Interviewer: The starting design is a 69-residue minibinder: MSKKEKLKKEAKKDTEDFQPVLEEMLDGAQDEIDDDENSDEYVKIYKKMYKILLDAYEFLEKVLEKLSQ

Its target is a putative methyltransferase family protein from Rhodospirillales: MCESSADYEGLDLEALGGLENYYGWILETFRPVLKGHGIEFGAGAGTFSEKLLPHLSGLDLVEPSSVHSAILARRFETDSRVTIIPAKLEAAVSTIPADSRDCVILVNVLEHIEDDHQALGDLYRILKPGGHLLLFVPAMQGLYSEFDRRVGHFRRYHKADLKAGIVGAGFHIATLDYTDLLGVLPWWLINVKMGKTEIDPRMASLYDRVGVPLTRLLEALLRHPPFGKNLICMARKP

Computed backbone of the complex, before any changes:
Amino acid sequence: MCESSADYEGLDLEALGGLENYYGWILETFRPVLKGHGIEFGAGAGTFSEKLLPHLSGLDLVEPSSVHSAILARRFETDSRVTIIPAKLEAAVSTIPADSRDCVILVNVLEHIEDDHQALGDLYRILKPGGHLLLFVPAMQGLYSEFDRRVGHFRRYHKADLKAGIVGAGFHIATLDYTDLLGVLPWWLINVKMGKTEIDPRMASLYDRVGVPLTRLLEALLRHPPFGKNLICMARKP
Amino acid sequence: MSKKEKLKKEAKKDTEDFQPVLEEMLDGAQDEIDDDENSDEYVKIYKKMYKILLDAYEFLEKVLEKLSQ
């Protein structure tokens, strides 16, 4: 049995379970365009999937991990709107018709794909005209650390490069912003300088309870945060 | 390598590892300053952020210069 970095990252995040402010914040950003038949890549154990589902008429959950796919199957076993696809993105998209989905959601996924430009092209194909691509990715190359390597990140994104890839695939960008402005320094100290490769649940919980509300307040005072630990994007297929 | 030399090498590495982060932050602030869609009130905030980040960057340049001697 081969342990993958993507599987390990999903388990760590699900074990922390109590990042309600963090995931609520991401959902709040995506909510205005959530409708119809969605597809979430990298669904993990379904924590974010559960938050998406009330806004959708159908939801495909793509997850390559057999452990997480089994958890998803149990979690959503009585909900007929949910379809589970136990595959990597690259394999799953080949089975999905063009122009068939209203929204495509990738939270902490695109950075795991070596040919992310090809992936963006595949995601463009499966979206309906007027449908939305919804991304949340790690940002700032200077924050790349052993943690990123061990969980299987090929990169952290620079805003201009991500923009170029999304526009190059044919999307029109509705929003593309750095987010989690206050998360930059703690990440550098813990993961780059100290080299920690695991998330401390107590520190993550503290940041979620205190750091997330504070960074949200500061970012609300800014029209566009000029930097941040992550990038969040809403892009539309014309 | 002596204890002093090891500490100096570690401090140099930390400084070198953090400067790219400050450069990305400076680039981001400059992009917002240059964005014509931002109001004068927002541009003032971004300029203050830029100045703070630039002061930090210049401080690290001085530290790096000393650690290279």
């Amino acid at each position: 049995m081969c342990e993958s970095s993507a599987d390990y990252e999903g388990l760590d995040l699900e074990a922390l379970g109590g990042l309600e402010n963090y995931y609520g914040w991401i959902l709040e950003t995506f909510r205005p365009v959530l409708k119809g038949h969605g597809i979430e890549f990298g669904a993990g154990a379904g924590t974010f999937s559960e938050k998406l589902l009330p806004h959708l008429s159908g939801l495909d959950l793509v997850e390559p991990s057999s452990v997480h796919s089994a958890i998803l199957a149990r979690r959503f076993e009585t909900d007929s709107r949910v379809t589970i696809i136990p595959a990597k993105l690259e394999a799953a998209v080949s089975t999905i018709p063009a122009d068939s989905r209203d929204c495509v959601i990738l939270v902490n996924v695109l950075e795991h794909i070596e040919d992310d430009h090809q992936a963006l092209g595949d995601l463009y194909r499966i979206l309906k005209p007027g449908g939305h691509l919804l991304l949340f990715v790690p940002a700032m190359q200077g924050l790349y650390s052993e943690f990123d390597r061990r969980v299987g990140h090929f990169r952290r994104y620079h805003k201009a490069d991500l923009k170029a890839g999304i526009v190059g695939a044919g999307f029109h960008i509705a929003t593309l912003d750095y987010t989690d402005l206050l998360g930059v320094l703690p990440w550098w100290l813990i993961n780059v300088k100290m080299g920690k490769t695991e998330i401390d649940p107590r520190m993550a919980s503290l940041y979620d309870r205190v750091g997330v509300p504070l960074t949200r307040l500061l970012e609300a005072l800014l029209r566009h945060p000029p930097f941040g630990k992550n990038l969040i994007c809403m892009a539309r297929k014309p | 390598m002596s204890k002093k030399e090891k500490l100096k090498k570690e401090a140099k590495k930390d400084t070198e590892d953090f400067q790219p982060v400050l450069e990305e932050m400076l680039d981001g602030a400059q992009d917002e300053i240059d964005d014509d869609e931002n109001s004068d009130e927002y541009v003032k905030i971004y300029k203050k952020m830029y100045k703070i980040l630039l002061d930090a960057y210049e401080f690290l340049e001085k530290v790096l210069e000393k650690l290279s001697q």

How does the binder sit?

Designer: All the structures and outcomes here are computed, not measured. The binder's first helix runs from the target's K193 and W188, past M140 to L143, toward K159. Its second helix rests against the target's L222 and the following loop, R223 to F227.

Interviewer: Each trial mutates the best binder so far, the parent sequence. In it, D14 forms a salt bridge with target K193, and F18 lies against target L185 and W188. What does D14K/F18V do?

Designer: Computed binding goes down sharply, and no reliable pose emerges. Lysine probably repels K193 while valine covers less hydrophobic surface, though their effects can't be separated.

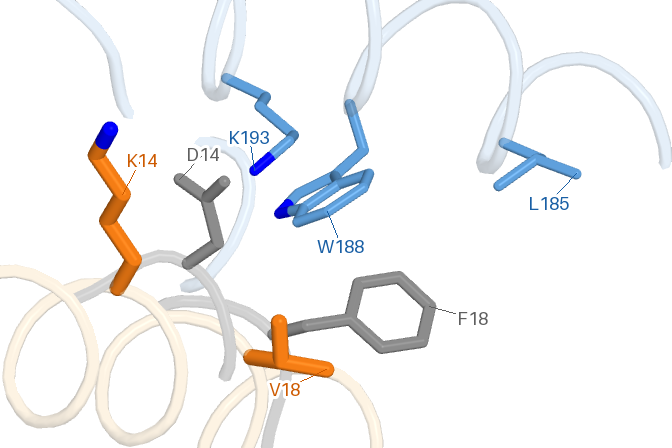
D14K/F18V is shown with old side chains in gray, new ones in orange, and target L185, W188 and K193 in blue. Only one of the repeated predictions is pictured each time, with dashes for its possible hydrogen bonds; the text counts only contacts that most of the models share.

Interviewer: And E24L/Y42L? E24 touches target M140 and hydrogen-bonds to the backbone of Q141 and G142; Y42 leans on target L222 and R223.

Designer: The pair is predicted to destabilize the complex greatly, leaving the binder's placement uncertain. Leucine cannot make glutamate's hydrogen bonds, which may contribute.

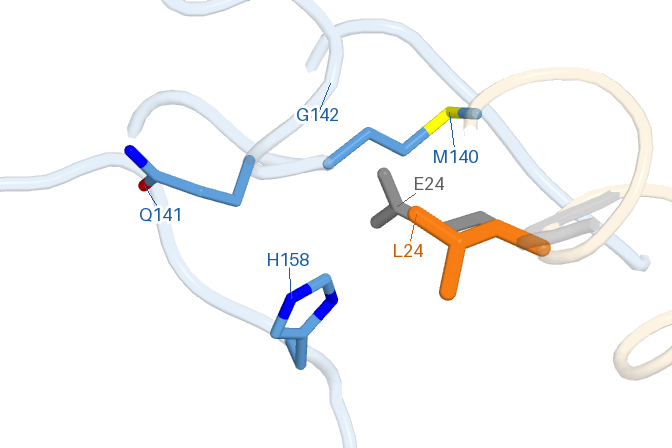
E24L is shown with target M140, Q141 and G142.

Interviewer: E37's backbone hydrogen-bonds to target R223, and L53 grazes target F227. What about E37D/L53D?

Designer: Computed binding is about level, so the parent sequence stays. D37 keeps the bond, plausibly because it uses the backbone. D53 has no lasting contact, and binder M25 leaves target V184, apparently at little cost.

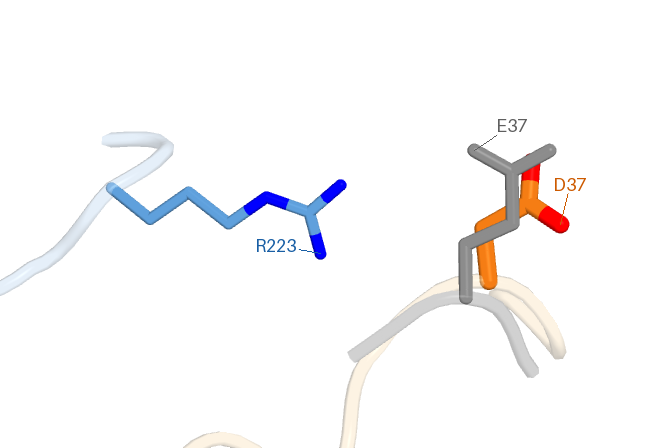
E37D is shown with target R223.

Interviewer: How about E32T/M49Y? E32 makes a salt bridge with target K159 and touches H224 and P226, while M49 nestles against target L222, P226 and F227.

Designer: Computed binding goes down. T32 only brushes K159, and Y49 gives up F227 while hydrogen-bonding to the backbone of target L222 and R223. The binder shifts, gaining salt bridges elsewhere but losing packing against target V184, L185 and K193. The new polar contacts seemingly don't repay the losses.

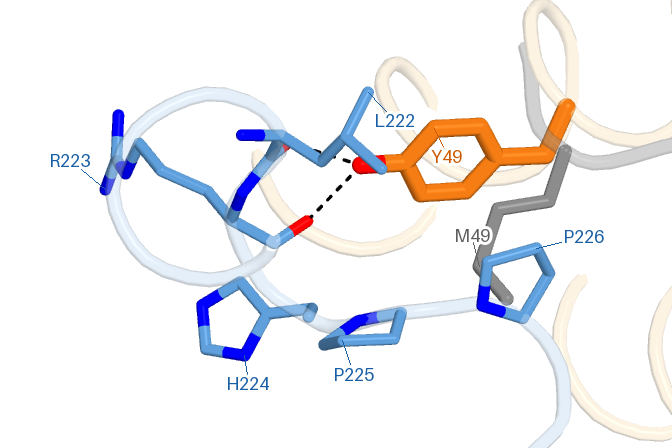
M49Y is shown with target L222 to P226, the old binder laid onto the new pose.

Interviewer: E24K/Y46E changes the backbone-binding glutamate along with Y46, which touches target L222 and hydrogen-bonds to the backbone of H224. What happens?

Designer: A large destabilization is predicted, with no dependable pose. Lysine cannot accept hydrogen bonds as E24 can, and glutamate probably suits L222 poorly.

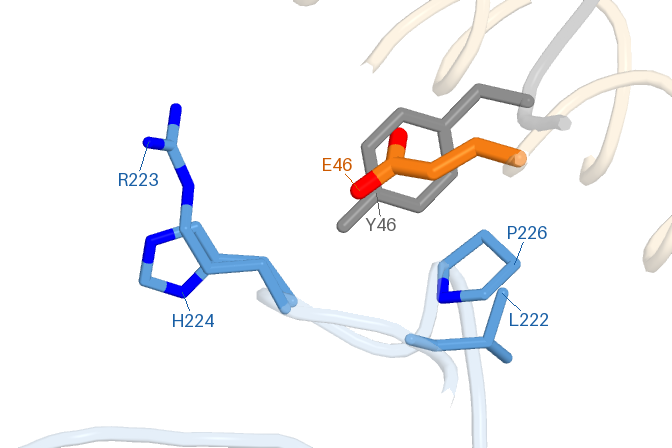
Y46E is shown with target L222, H224 and P226.

Interviewer: D17E/Y46S changes that tyrosine again, plus D17, which skims target G142 and W188. The result?

Designer: Computed binding goes far down, and no clear arrangement appears. Serine is probably too short to replace the tyrosine's contacts, though D17E may contribute.

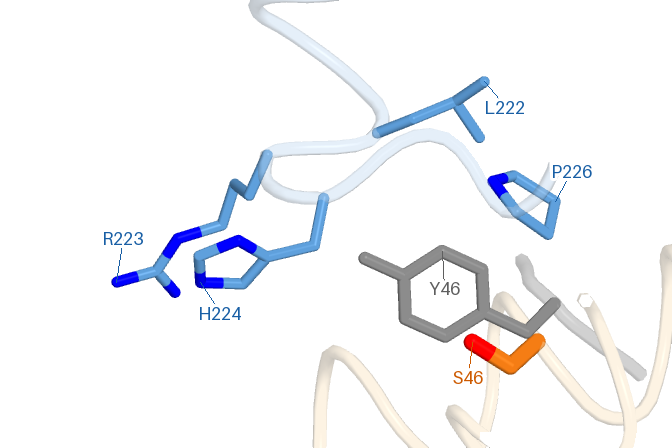
Y46S is shown with target L222, H224 and P226.

Interviewer: What of Y46F/M49T, where both original residues touch target L222?

Designer: It is predicted to destabilize the complex severely, and the pose is unresolved. Phenylalanine keeps the ring but lacks the hydrogen-bonding hydroxyl, and threonine lacks methionine's reach. Either loss could matter.

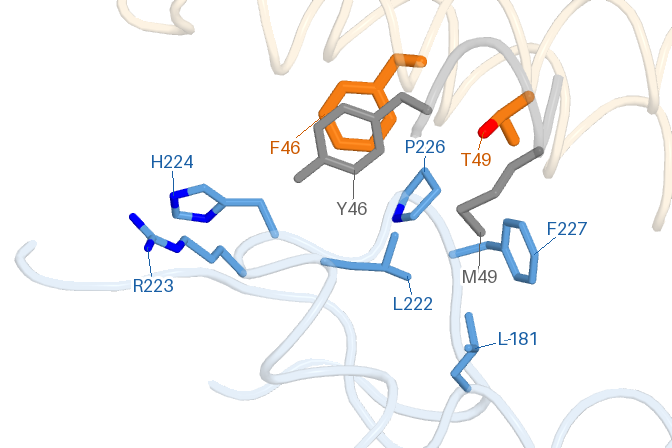
Y46F/M49T is shown with target L222, H224, P226 and F227.

Interviewer: F18E/Y42K replaces the ring on target L185 and W188 and the ring on target L222 and R223. How does it fare?

Designer: Computed binding goes down steeply, without a trustworthy pose. Likely problems are a charge on a hydrophobic patch and a lysine beside positive R223.

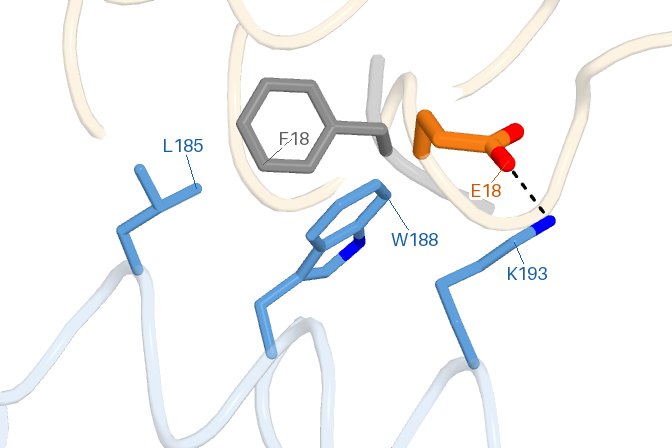
F18E is shown with target L185, W188 and K193.

Interviewer: And F18L/Y42H, at those same rings?

Designer: That is predicted to destabilize the complex. L18 keeps target W188 but loses L185, while H42 keeps target R223 but loses L222. Binder D17 gains a backbone hydrogen bond with W188, apparently too little to offset the reduced packing.

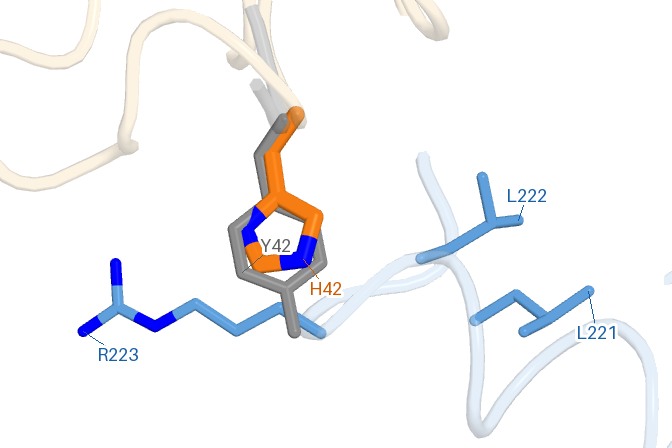
Y42H is shown with target L221, L222 and R223.

Interviewer: V21 sits against target G142 and L143, and M25 against target V184 and F227. What does V21N/M25F do?

Designer: Computed binding goes down heavily, and the binder has no settled position. Asparagine may bury a polar group unfavorably, and phenylalanine may crowd a space that flexible methionine fits.

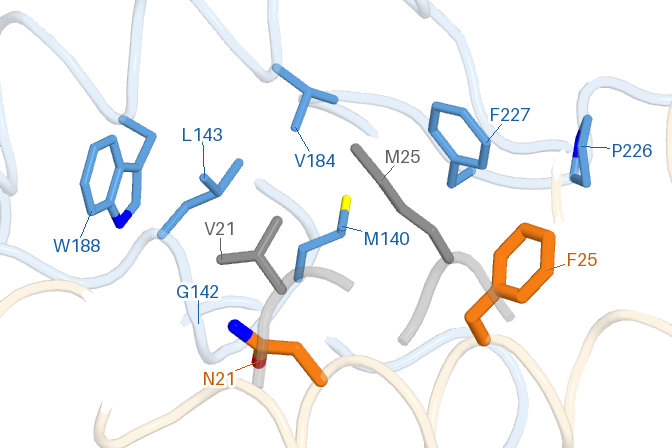
V21N/M25F is laid onto the earlier design's pose, with target G142, L143, V184 and F227.

Interviewer: D17E/E37D lengthens the aspartate near target G142 and W188 and shortens the residue bonded to target R223. What follows?

Designer: Computed binding goes down. E17 only grazes target W188 and V192, and D37 loses the hydrogen bond. E37D was tolerated earlier, so D17E or the combination may be responsible.

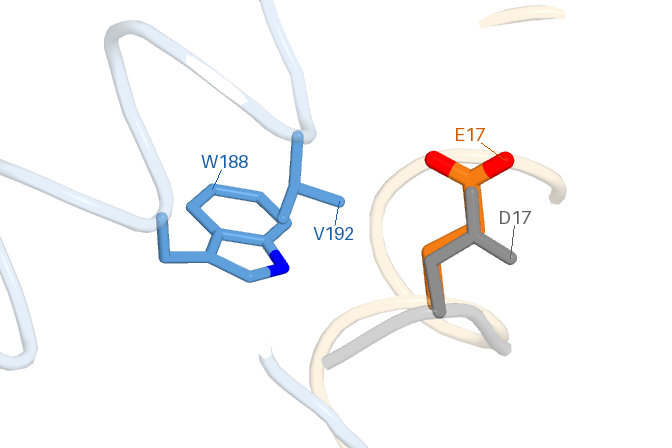
D17E is shown with target W188 and V192.

Interviewer: D17S/P20R changes that same aspartate, plus a proline with no lasting target contact. What is the prediction?

Designer: It is predicted to stabilize the complex, and it becomes the parent sequence. S17 hydrogen-bonds to target W188, while R20 finds no steady partner. A small neutral hydroxyl may suit tryptophan better than a carboxylate does, and removing proline may steady the helix. The trial doesn't isolate either.

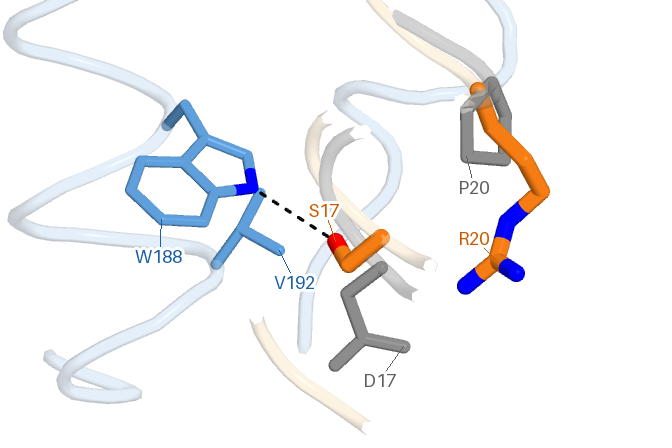
D17S/P20R is shown with target W188 and V192.

Interviewer: What about E24I/M25F? E24 holds the target backbone at Q141 and G142, and M25 lies by target F227.

Designer: Against the new parent sequence, computed binding goes down sharply, with no credible pose. Isoleucine cannot supply those hydrogen bonds, and phenylalanine may again be too bulky.

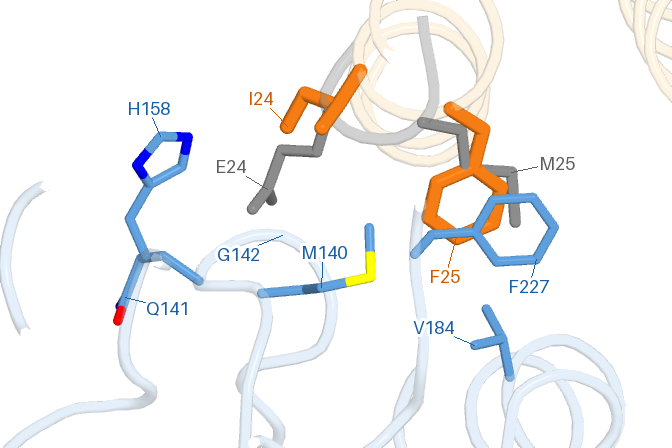
E24I/M25F is shown with target Q141, G142, V184 and F227.

Interviewer: And F18L/A29T? F18 covers target L185 and W188, and A29 just reaches target P226.

Designer: Computed binding goes up, so both mutations join the parent sequence. L18 retains W188, and T29 lightly touches target P226 and F227. Binder V21 now also meets W188, and binder Y46 meets P226, suggesting a closer fit. F18L also appeared in a losing pair, so its partner mutation or the changed background probably matters.

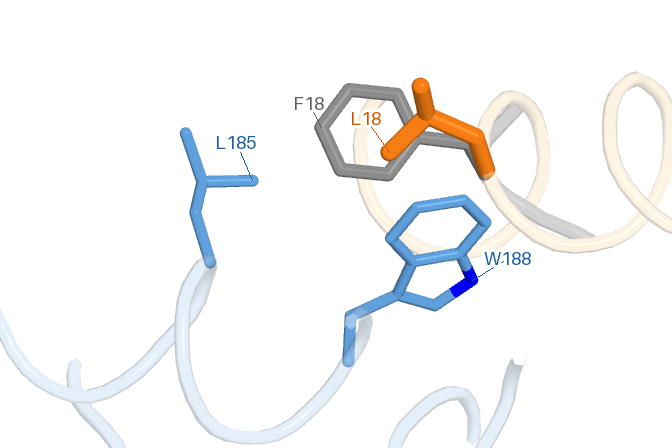
F18L is shown with target L185 and W188.

Interviewer: Neither E10 nor E41 has a steady target contact. What does E10Q/E41K do?

Designer: Computed binding is essentially unchanged, and the parent sequence stays. Neither new residue engages the target, which probably explains it. Binder Y46 loses its packing against target P226, for no evident reason.

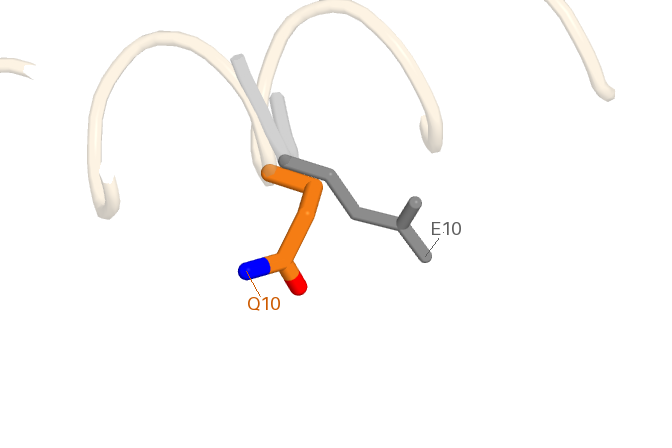
E10Q is shown with no target residue near enough to draw.

Interviewer: Which design is best overall?

Designer: The one carrying D17S/F18L/P20R/A29T: MSKKEKLKKEAKKDTESLQRVLEEMLDGTQDEIDDDENSDEYVKIYKKMYKILLDAYEFLEKVLEKLSQ

Its computed binding is far above the starting design's, and its interface is predicted with confidence.

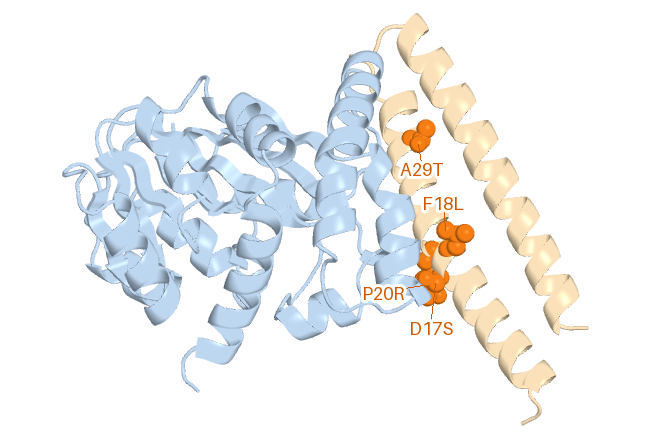
The final complex has the target in pale blue, the binder in pale orange and the mutated side chains as orange spheres.

Interviewer: What does this target want from a binder?

Designer: On the first helix, the predictions favor acids at 14 and 32 for target K193 and K159, and glutamate at 24 for the target backbone at Q141 and G142. Around target W188, they favor a small hydrogen-bonding residue at 17 and hydrophobic ones at 18 and 21. For the target's L222 to F227 stretch, they favor flexible methionines at 25 and 49 and tyrosines at 42 and 46.

Because mutations came in pairs, each preference is an inference. The predictions argue against reversing the interface acids' charges, putting polar groups at 18 or 21, placing aromatic rings at 25 or 49, and giving up the hydrogen bonds of binder E24 and Y46.